Minibinder variants against a lysophospholipase L1-like esterase

The target was a lysophospholipase L1-like esterase from Desulfallaceae.

Target sequence: MTNTIICLGDSITFGYPLGPEFSWVNHLYRRTGINLVNRGVNGDTTLDMLRRYERYVPASKVTHVHILGGANDAWMGLDMAATKRNIQEMVKLSRQQGIIPMLGLVTPLTSDPIEGGTFLPFGMEAMVSWLARYRNWLSDYAVSESIMLIDYYTPLCIPGTGQGDGQYFYDECHLNDKGYMLMAEIAERAVLKLL

Starting binder: MEEIVKELIEFIREIIEEGEADTEDLYEILEEAEELLEAIEKGDGSEKEQKIMLYYVAFKLEMYFNKYGLKKYKSRFKKLKKRIKKV

Co-folded model of the target and the binder:
């Protein structure tokens, strides 16, 4: 069976603002030739991703699903318990259908982006704090369930800080082409181990 | 807040009518804006929840403009965005 990886996610998977051609998914395809399908939807929460799961992840031709979400949940200040349940449910659905789940560790925010000016309803610090707690849970969950976790967070940060390095960011939350190329490099190392 | 949401709804409807790009995303955004207006009129949800939804609708509309390279609406949206940030 040829490997087919559905990349389920939000604007970070879609490749906003550049679009899918310049997403990390398409960069990874160009680097490897692996059959990857970009199913990023701008603005999706983990609940939105879960609601789309069955339509976007048809079991008959899919071997793996890559799940990268939670940034919009954090942006909205949603109840993290619900976010956790949504991730767990997507993992459960995947395993029930013989689809191998992979998890992405959510990308950082930057205070020094090239463009800036995004809406942050609760401010930078609240979203950063929410995501830090979520990443801690996601890391523990991935270990406990023996799920591959791809660390997009650490390489995008200024070393030794929790701050995204502005050179990789279009705005406070979204990446530029350089950032998406780095994500593709990170994903390549992980995906080649799996295959 | 109600007046801003009504203006946003009319703006989205105008963009749909002009048909400069694919409108499927716009109908979804419109539905969310209309649900927000209904919630405000009924007093459903907290002011905080309504404010978050307003920001979310505006954010999705901005992403729509970028997705399709629509510069035509930029000035009008920028003015509306400033008013939204003051809510």
């Amino acid at each position: 069976m040829t490997n087919t990886i559905i990349c389920l996610g939000d604007s970070i998977t879609f490749g906003y603002p550049l679009g899918p051609e310049f997403s990390w998914v398409n960069h990874l395809y160009r680097r490897t030739g692996i059959n990857l399908v970009n199913r990023g939807v701008n603005g999706d929460t983990t609940l939105d991703m879960l609601r789309r799961y069955e339509r976007y992840v048809p079991a008959s031709k899919v071997t793996h699903v890559h799940i990268l979400g939670g940034a919009n949940d954090a942006w909205m200040g949603l109840d993290m318990a619900a976010t956790k349940r949504n991730i767990q449910e997507m993992v459960k659905l995947s395993r029930q259908q013989g689809i191998i789940p992979m998890l992405g560790l959510v990308t950082p925010l930057t205070s020094d982006p090239i463009e800036g000016g995004t809406f942050l309803p609760f401010g930078m610090e609240a979203m950063v704090s929410w995501l830090a707690r979520y990443r801690n849970w996601l890391s523990d969950y991935a270990v406990s369930e023996s799920i591959m976790l791809i660390d997009y967070y650490t390489p995008l940060c200024i070393p030794g800080t929790g701050q995204g390095d502005g050179q990789y960011f279009y705005d406070e939350c979204h990446l530029n082409d350089k950032g998406y190329m780095l994500m593709a490099e990170i994903a390549e190392r992980a995906v080649l181990k799996l295959l | 807040m109600e007046e801003i949401v009504k203006e946003l709804i009319e703006f989205i409807r105008e963009i749909i009518e002009e048909g400069e790009a694919d409108t499927e995303d716009l109908y979804e955004i419109l539905e969310e804006a209309e649900e927000l207006l209904e919630a405000i009129e009924k007093g459903d949800g907290s002011e905080k929840e309504q404010k978050i939804m307003l920001y979310y609708v505006a954010f999705k509309l901005e992403m729509y403009f970028n997705k399709y390279g629509l510069k035509k609406y930029k000035s009008r949206f920028k003015k509306l965005k400033k008013r939204i940030k003051k809510v």

All structures and outcomes here were predicted computationally, and none was measured in an experiment.

The first variant was Y55H+K81E. In the starting binder, Y55 on helix 3 lay against target W75 and P121, and K81 on helix 4 touched target F119. The pair was predicted to be deleterious, so the starting design remained the current lead. The variant could not be placed reliably on the target, which left no new contacts to inspect. A smaller ring and a reversed charge may both have suited these nonpolar partners poorly, but their effects could not be separated.

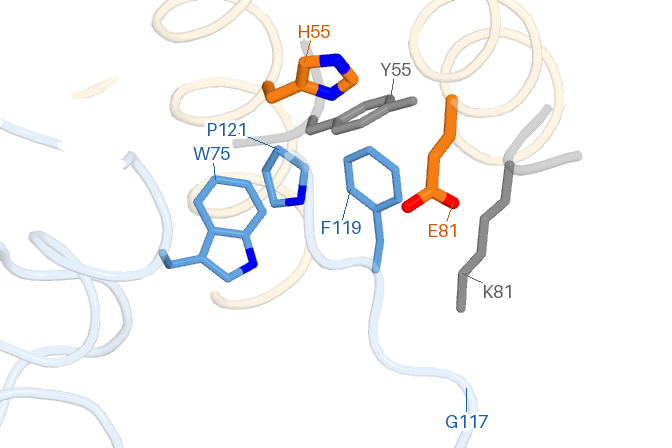
Y55H+K81E near target W75, F119 and P121, with old side chains in gray, new ones in orange and target residues in blue. Here and below, any dashes link polar atoms that lie close in one sampled model; only those that persist from model to model count as bonds in the text.

K67E reversed the charge of a helix 3 lysine that rested on target F14. The swap gave a predicted gain and became the current lead. The glutamate still touched F14, while binder A58 and K81 lost their contacts with target F119. These contacts did not explain the gain, though the site may simply have been a poor place for a positive charge.

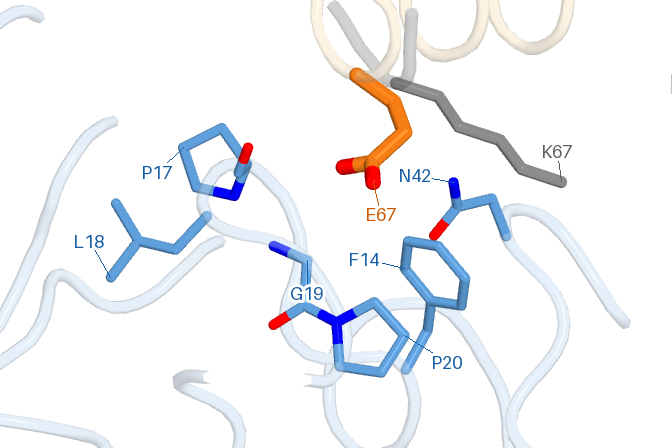
K67E beside target F14, P17 and N42.

I52N put a polar amide in place of a helix 3 isoleucine that sat against target M76 and F122. This variant was predicted to bind more weakly and was set aside. The asparagine kept the F122 contact and formed a hydrogen bond to the M76 backbone, and binder Y56 picked up target T45. The new bond probably did not repay the loss of nonpolar packing against the methionine.

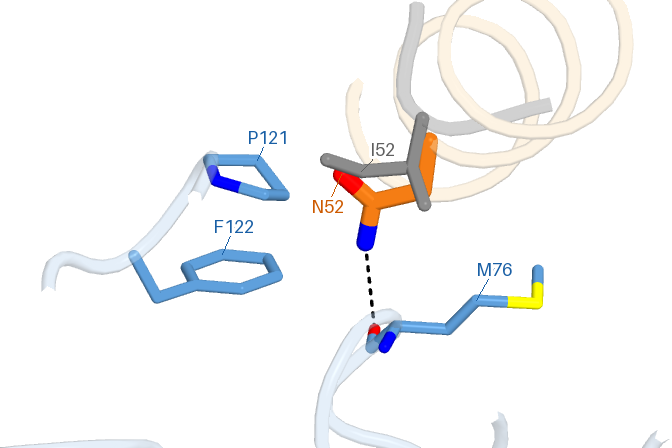
I52N with target M76, P121 and F122.

E67L replaced the binder glutamate next to target F14 with leucine. The result was a large predicted gain, and the variant took over as the current lead. Leucine touched the same phenylalanine, so the likely difference lay in the quality of the contact. A hydrocarbon side chain can cover an aromatic ring without the cost of drawing a charged group away from water.

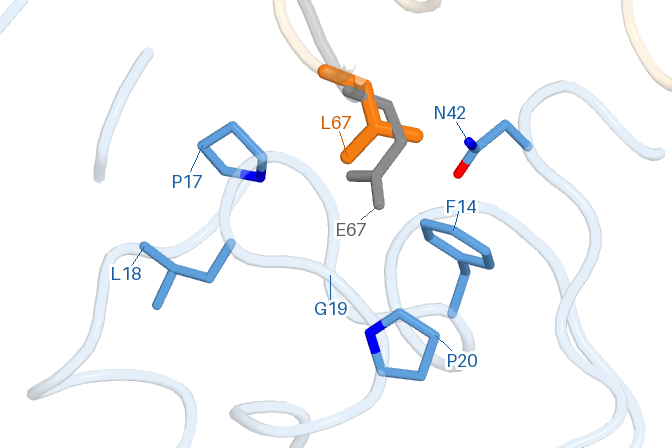
E67L beside target F14, P17 and N42.

I4L changed a helix 1 residue that had no lasting contact with the target. It was predicted to be neutral and was not kept. The leucine also stayed clear of the target, and a conservative swap away from the interface presumably had little to act on.

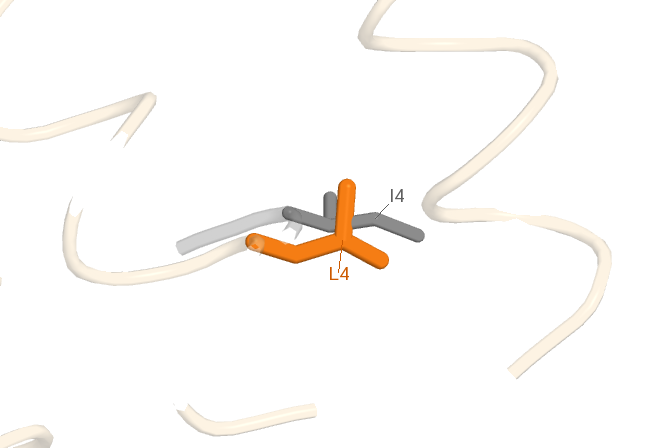
I4L in the binder, with no target residue near enough to be drawn.

E28H+I52A+Y56F altered helices 2 and 3 together. Binder E28, on helix 2, had formed a salt bridge with target R52, and binder I52 had touched target M76 and F122. Binder Y56 had nestled against target G43, W75 and M76, with hydrogen bonds to the G43 backbone and to target D48. The variant was expected to be a much weaker binder and was dropped.

Binder H28 had no stable partner, A52 reached only target F122, and F56 lay against target G43, N72, W75 and M76 without either hydrogen bond. New contacts from binder M53 to target M76 and from binder K60 to target G43 evidently did not compensate. The missing salt bridge, the shorter nonpolar side chain and the absent hydroxyl could each have contributed.

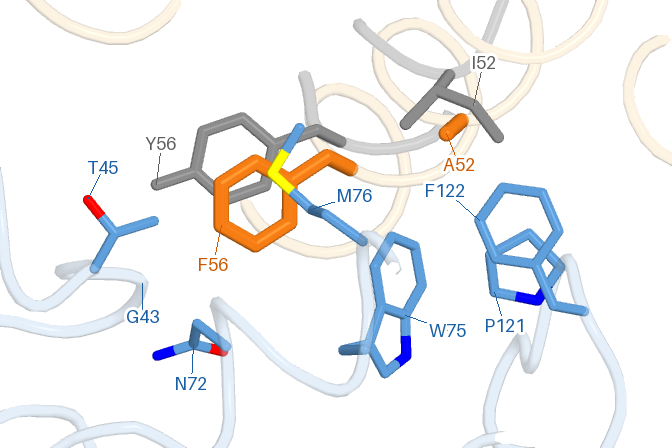
Y56F and I52A among target G43, N72, W75, M76 and F122.

Y56L+L67M replaced the binder tyrosine that bonded to target G43 and D48, along with the leucine on target F14. A large predicted loss followed, leaving the current lead unchanged. Binder L56 still touched target W75 and M76 but had lost G43 and both hydrogen bonds, whereas binder M67 kept F14 and added target Y16. That made position 56 the likelier source of the loss, although neither swap was tried alone.

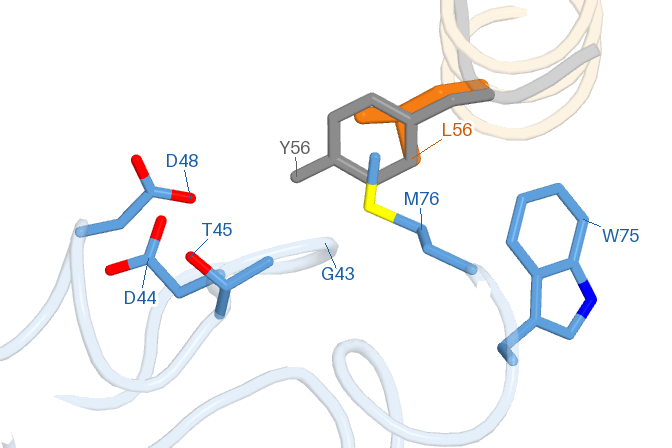
Y56L near target G43, D48, W75 and M76.

K48D+M63F+L67K spanned helix 3, where K48 had touched target F122, M63 had lain on target Y16 and N42, and L67 had covered target F14. The combination was predicted to be strongly deleterious and was discarded. Neither the new aspartate nor the new lysine held a steady contact, while binder F63 kept the methionine's partners. Binder N66 traded its hydrogen bond to target Y16 for one to the backbone of target P17, against which it also packed. Lysine had already fared worse than glutamate or leucine at position 67, so its return probably accounted for at least part of the loss.

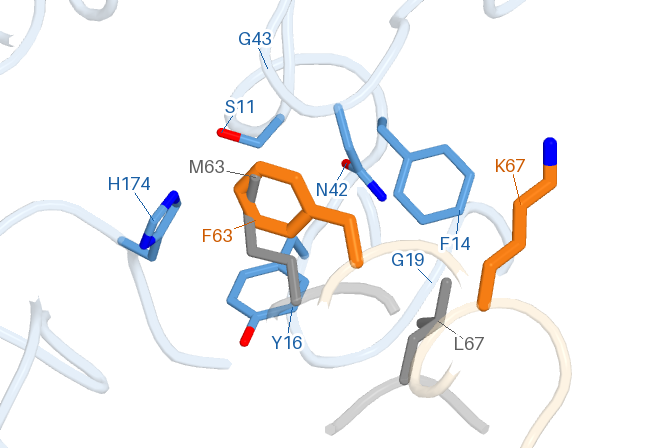
M63F and L67K with target F14, Y16, N42 and H174.

F59R+K85R introduced two arginines. Binder F59 on helix 3 had contacted target W75 and H174, and K85 on helix 4 had leaned on target F119. The variant was predicted to bind more tightly, and both swaps were carried into the current lead. R59 kept W75 but let go of H174, R85 stayed on F119, and binder L67 extended to target Y16 and P17. Binder E32 also came close to target D48, a potentially repulsive pairing. Arginine's flat, charged end can stack on aromatic rings, which may have helped at either position.

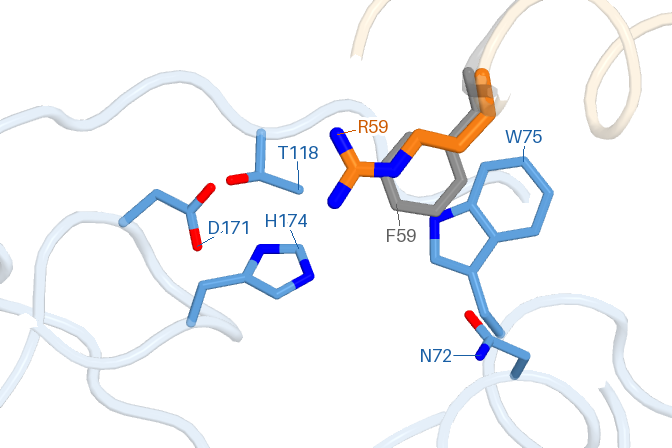
F59R beside target N72, W75, D171 and H174.

K48Q removed the charge from the helix 3 lysine that touched target F122. The prediction was essentially unchanged, and the current lead stayed as it was. The glutamine only grazed F122, which suggested that the lysine's contact had contributed little.

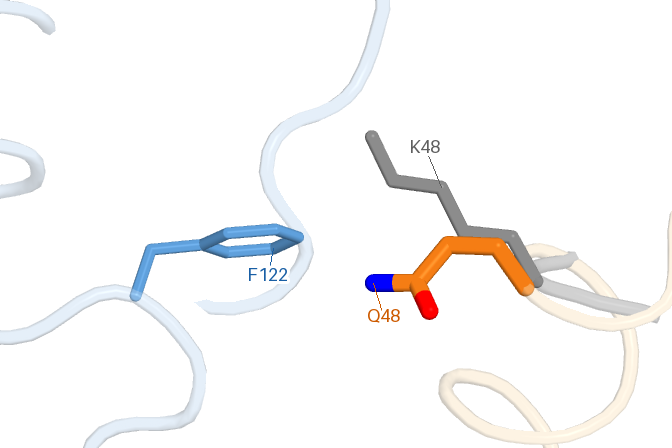
K48Q next to target F122.

I52V+K60S+N66H made three swaps in helix 3. Binder I52 had sat against target M76 and F122, K60 had just brushed target N42 and G43, and N66 had touched and hydrogen-bonded to target Y16. Together they were predicted to be neutral, and none was retained.

The binder settled into a shifted position, with V52 on target M76, P121 and F122, H66 on target Y16, P17 and Y170, and S60 without a regular partner. Binder K51 packed against target P121 and bonded to its backbone, and binder Y55 reached target L120. The salt bridge to target R52 and the hydrogen bond to target G43 disappeared, as did the close approach of binder E32 to target D48. These gains and losses appeared to cancel.

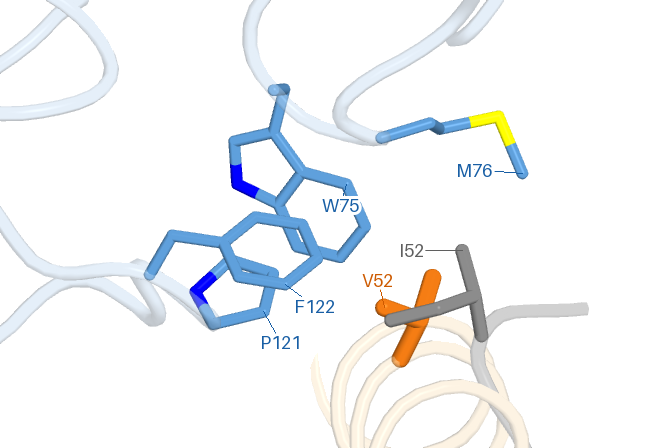
I52V among target W75, M76, P121 and F122.

Y56Q+N66T exchanged two hydrogen-bonding residues. Binder Y56 had bonded to target G43 and D48 while lying against G43, W75 and M76, and binder N66 had bonded to target Y16. The pair was expected neither to help nor to hurt and was not adopted. Q56 preserved the bond to the G43 backbone and the M76 contact, and T66 touched Y16 without bonding to it. Binder L67 lost target P17, and binder E32 was no longer close to target D48. Set beside the variants carrying phenylalanine or leucine at position 56, this suggested that a hydrogen-bonding group mattered more there than a ring.

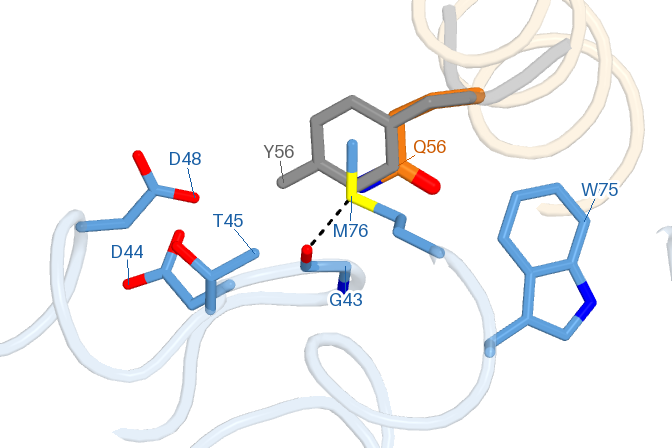
Y56Q near target G43, D48, W75 and M76.

K48Q+Y56H+M63W changed the binder lysine on target F122, the tyrosine bonded to target G43 and D48, and the methionine on target Y16 and N42. This variant was expected to be a stronger binder and became the current lead with all three swaps. Binder H56 lacked the bond to D48 but kept the one to the G43 backbone, along with packing against target G43, W75 and M76. Binder W63 spread across target Y16, N42, G43 and H174, Q48 only skimmed F122, and binder E32 no longer sat near the like charge of target D48.

Since K48Q alone had been neutral, the gain probably came from the other swaps. The broad tryptophan ring, a compact histidine that could still hydrogen-bond, and reduced charge repulsion were all plausible contributors.

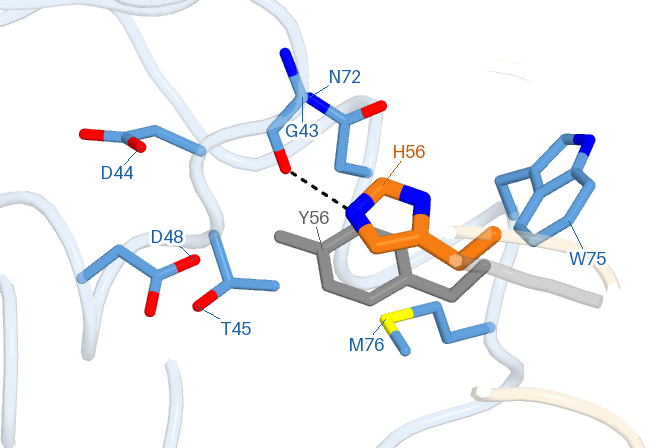
Y56H with target G43, D48, N72, W75 and M76.

Y55L+R59Y+R85M came next. In the current lead, Y55 rested on target F119 and P121, R59 lay against target W75 and now hydrogen-bonded to target N72, and R85 touched target F119. The variant was predicted to bind far more weakly and was not taken further. Binder L55 kept only F119, Y59 contacted W75 and F119 without the N72 bond, and M85 remained on F119. Binder H56 also lost its packing against target G43, and binder W63 lost target N42. Reduced cover of P121 and the removal of both arginines were reasonable explanations, but no single swap could be blamed.

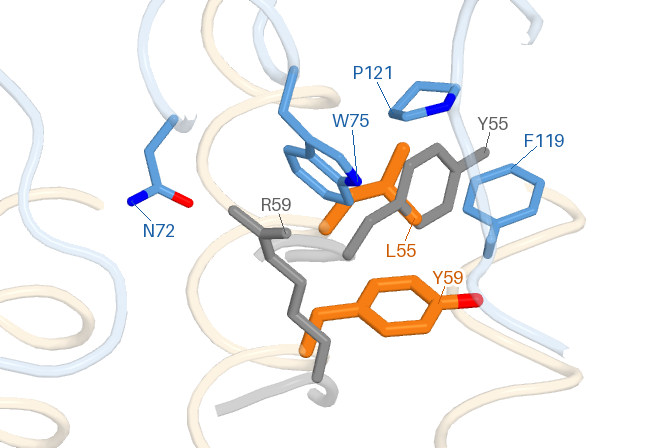
Y55L and R59Y beside target N72, W75, F119 and P121.

N66S+L67H+R85N replaced the binder asparagine bonded to target Y16, the leucine on target F14 and the arginine on target F119. There was no clear predicted gain or loss, so the current lead stood. The binder moved on the target, and H67 was left without a steady contact. Binder S66 touched Y16 and bonded to the backbone of target P17, while N85 touched F119 and bonded to the backbone of target G117. Binder Q48 and K51 both bonded to the backbone of target P121, and Q48 also packed against target F122. These additions may have offset the loss of the F14 contact, the salt bridge to target R52, the bond to target G43 and the contact between binder I52 and target M76.

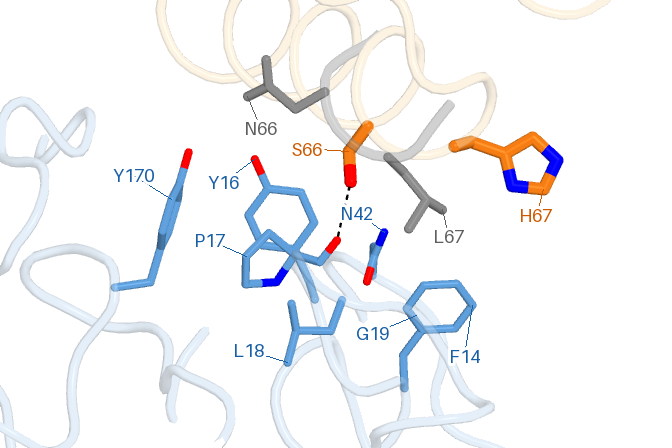
N66S and L67H near target F14, Y16, P17 and Y170.

The best design overall was the lead produced by K48Q+Y56H+M63W. It differed from the starting binder by K48Q+Y56H+F59R+M63W+L67 in place of the original lysine, plus K85R. It represented a large predicted gain over the start, and its interface was modelled with confidence.

Final binder: MEEIVKELIEFIREIIEEGEADTEDLYEILEEAEELLEAIEKGDGSEQEQKIMLYHVARKLEWYFNLYGLKKYKSRFKKLKKRIRKV

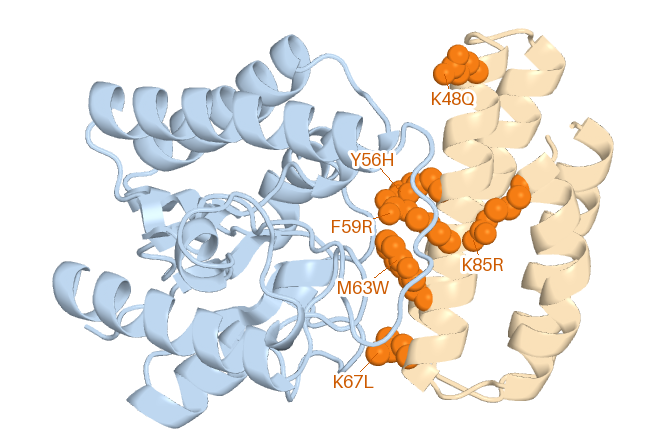
The final complex, with the target in pale blue, the binder in pale orange and side chains that differ from the start as orange spheres.

Against this target, the predictions favored an interface carried mainly by binder helix 3, with nonpolar side chains on the target's exposed hydrophobic residues. The clearest evidence came from single swaps. Leucine at binder position 67, against target F14, was much preferred to glutamate or lysine. Isoleucine at position 52, against target M76 and F122, was preferred to asparagine, and valine was tolerated there in one combination.

Combined swaps gave less certain support for the positions in between. The predictions favored a hydrogen-bond donor at binder position 56 for the backbone of target G43, whether histidine, tyrosine or glutamine. They also favored tyrosine at 55 over target F119 and P121, arginine at 59 beside target W75 and N72, and tryptophan at 63 across target Y16, N42, G43 and H174. Binder R85 on target F119 and E28 paired with target R52 flanked this helix, while binder positions 48, 60 and 66 appeared more forgiving.

The changes to avoid, on these predictions, were a charge at binder position 67, a polar or very small residue at 52, a side chain unable to hydrogen-bond at 56, and replacing Y55 and both arginines at once. Losing the bond to target G43 or the salt bridge to target R52 was tolerated only in variants where the binder shifted and found new backbone hydrogen bonds elsewhere.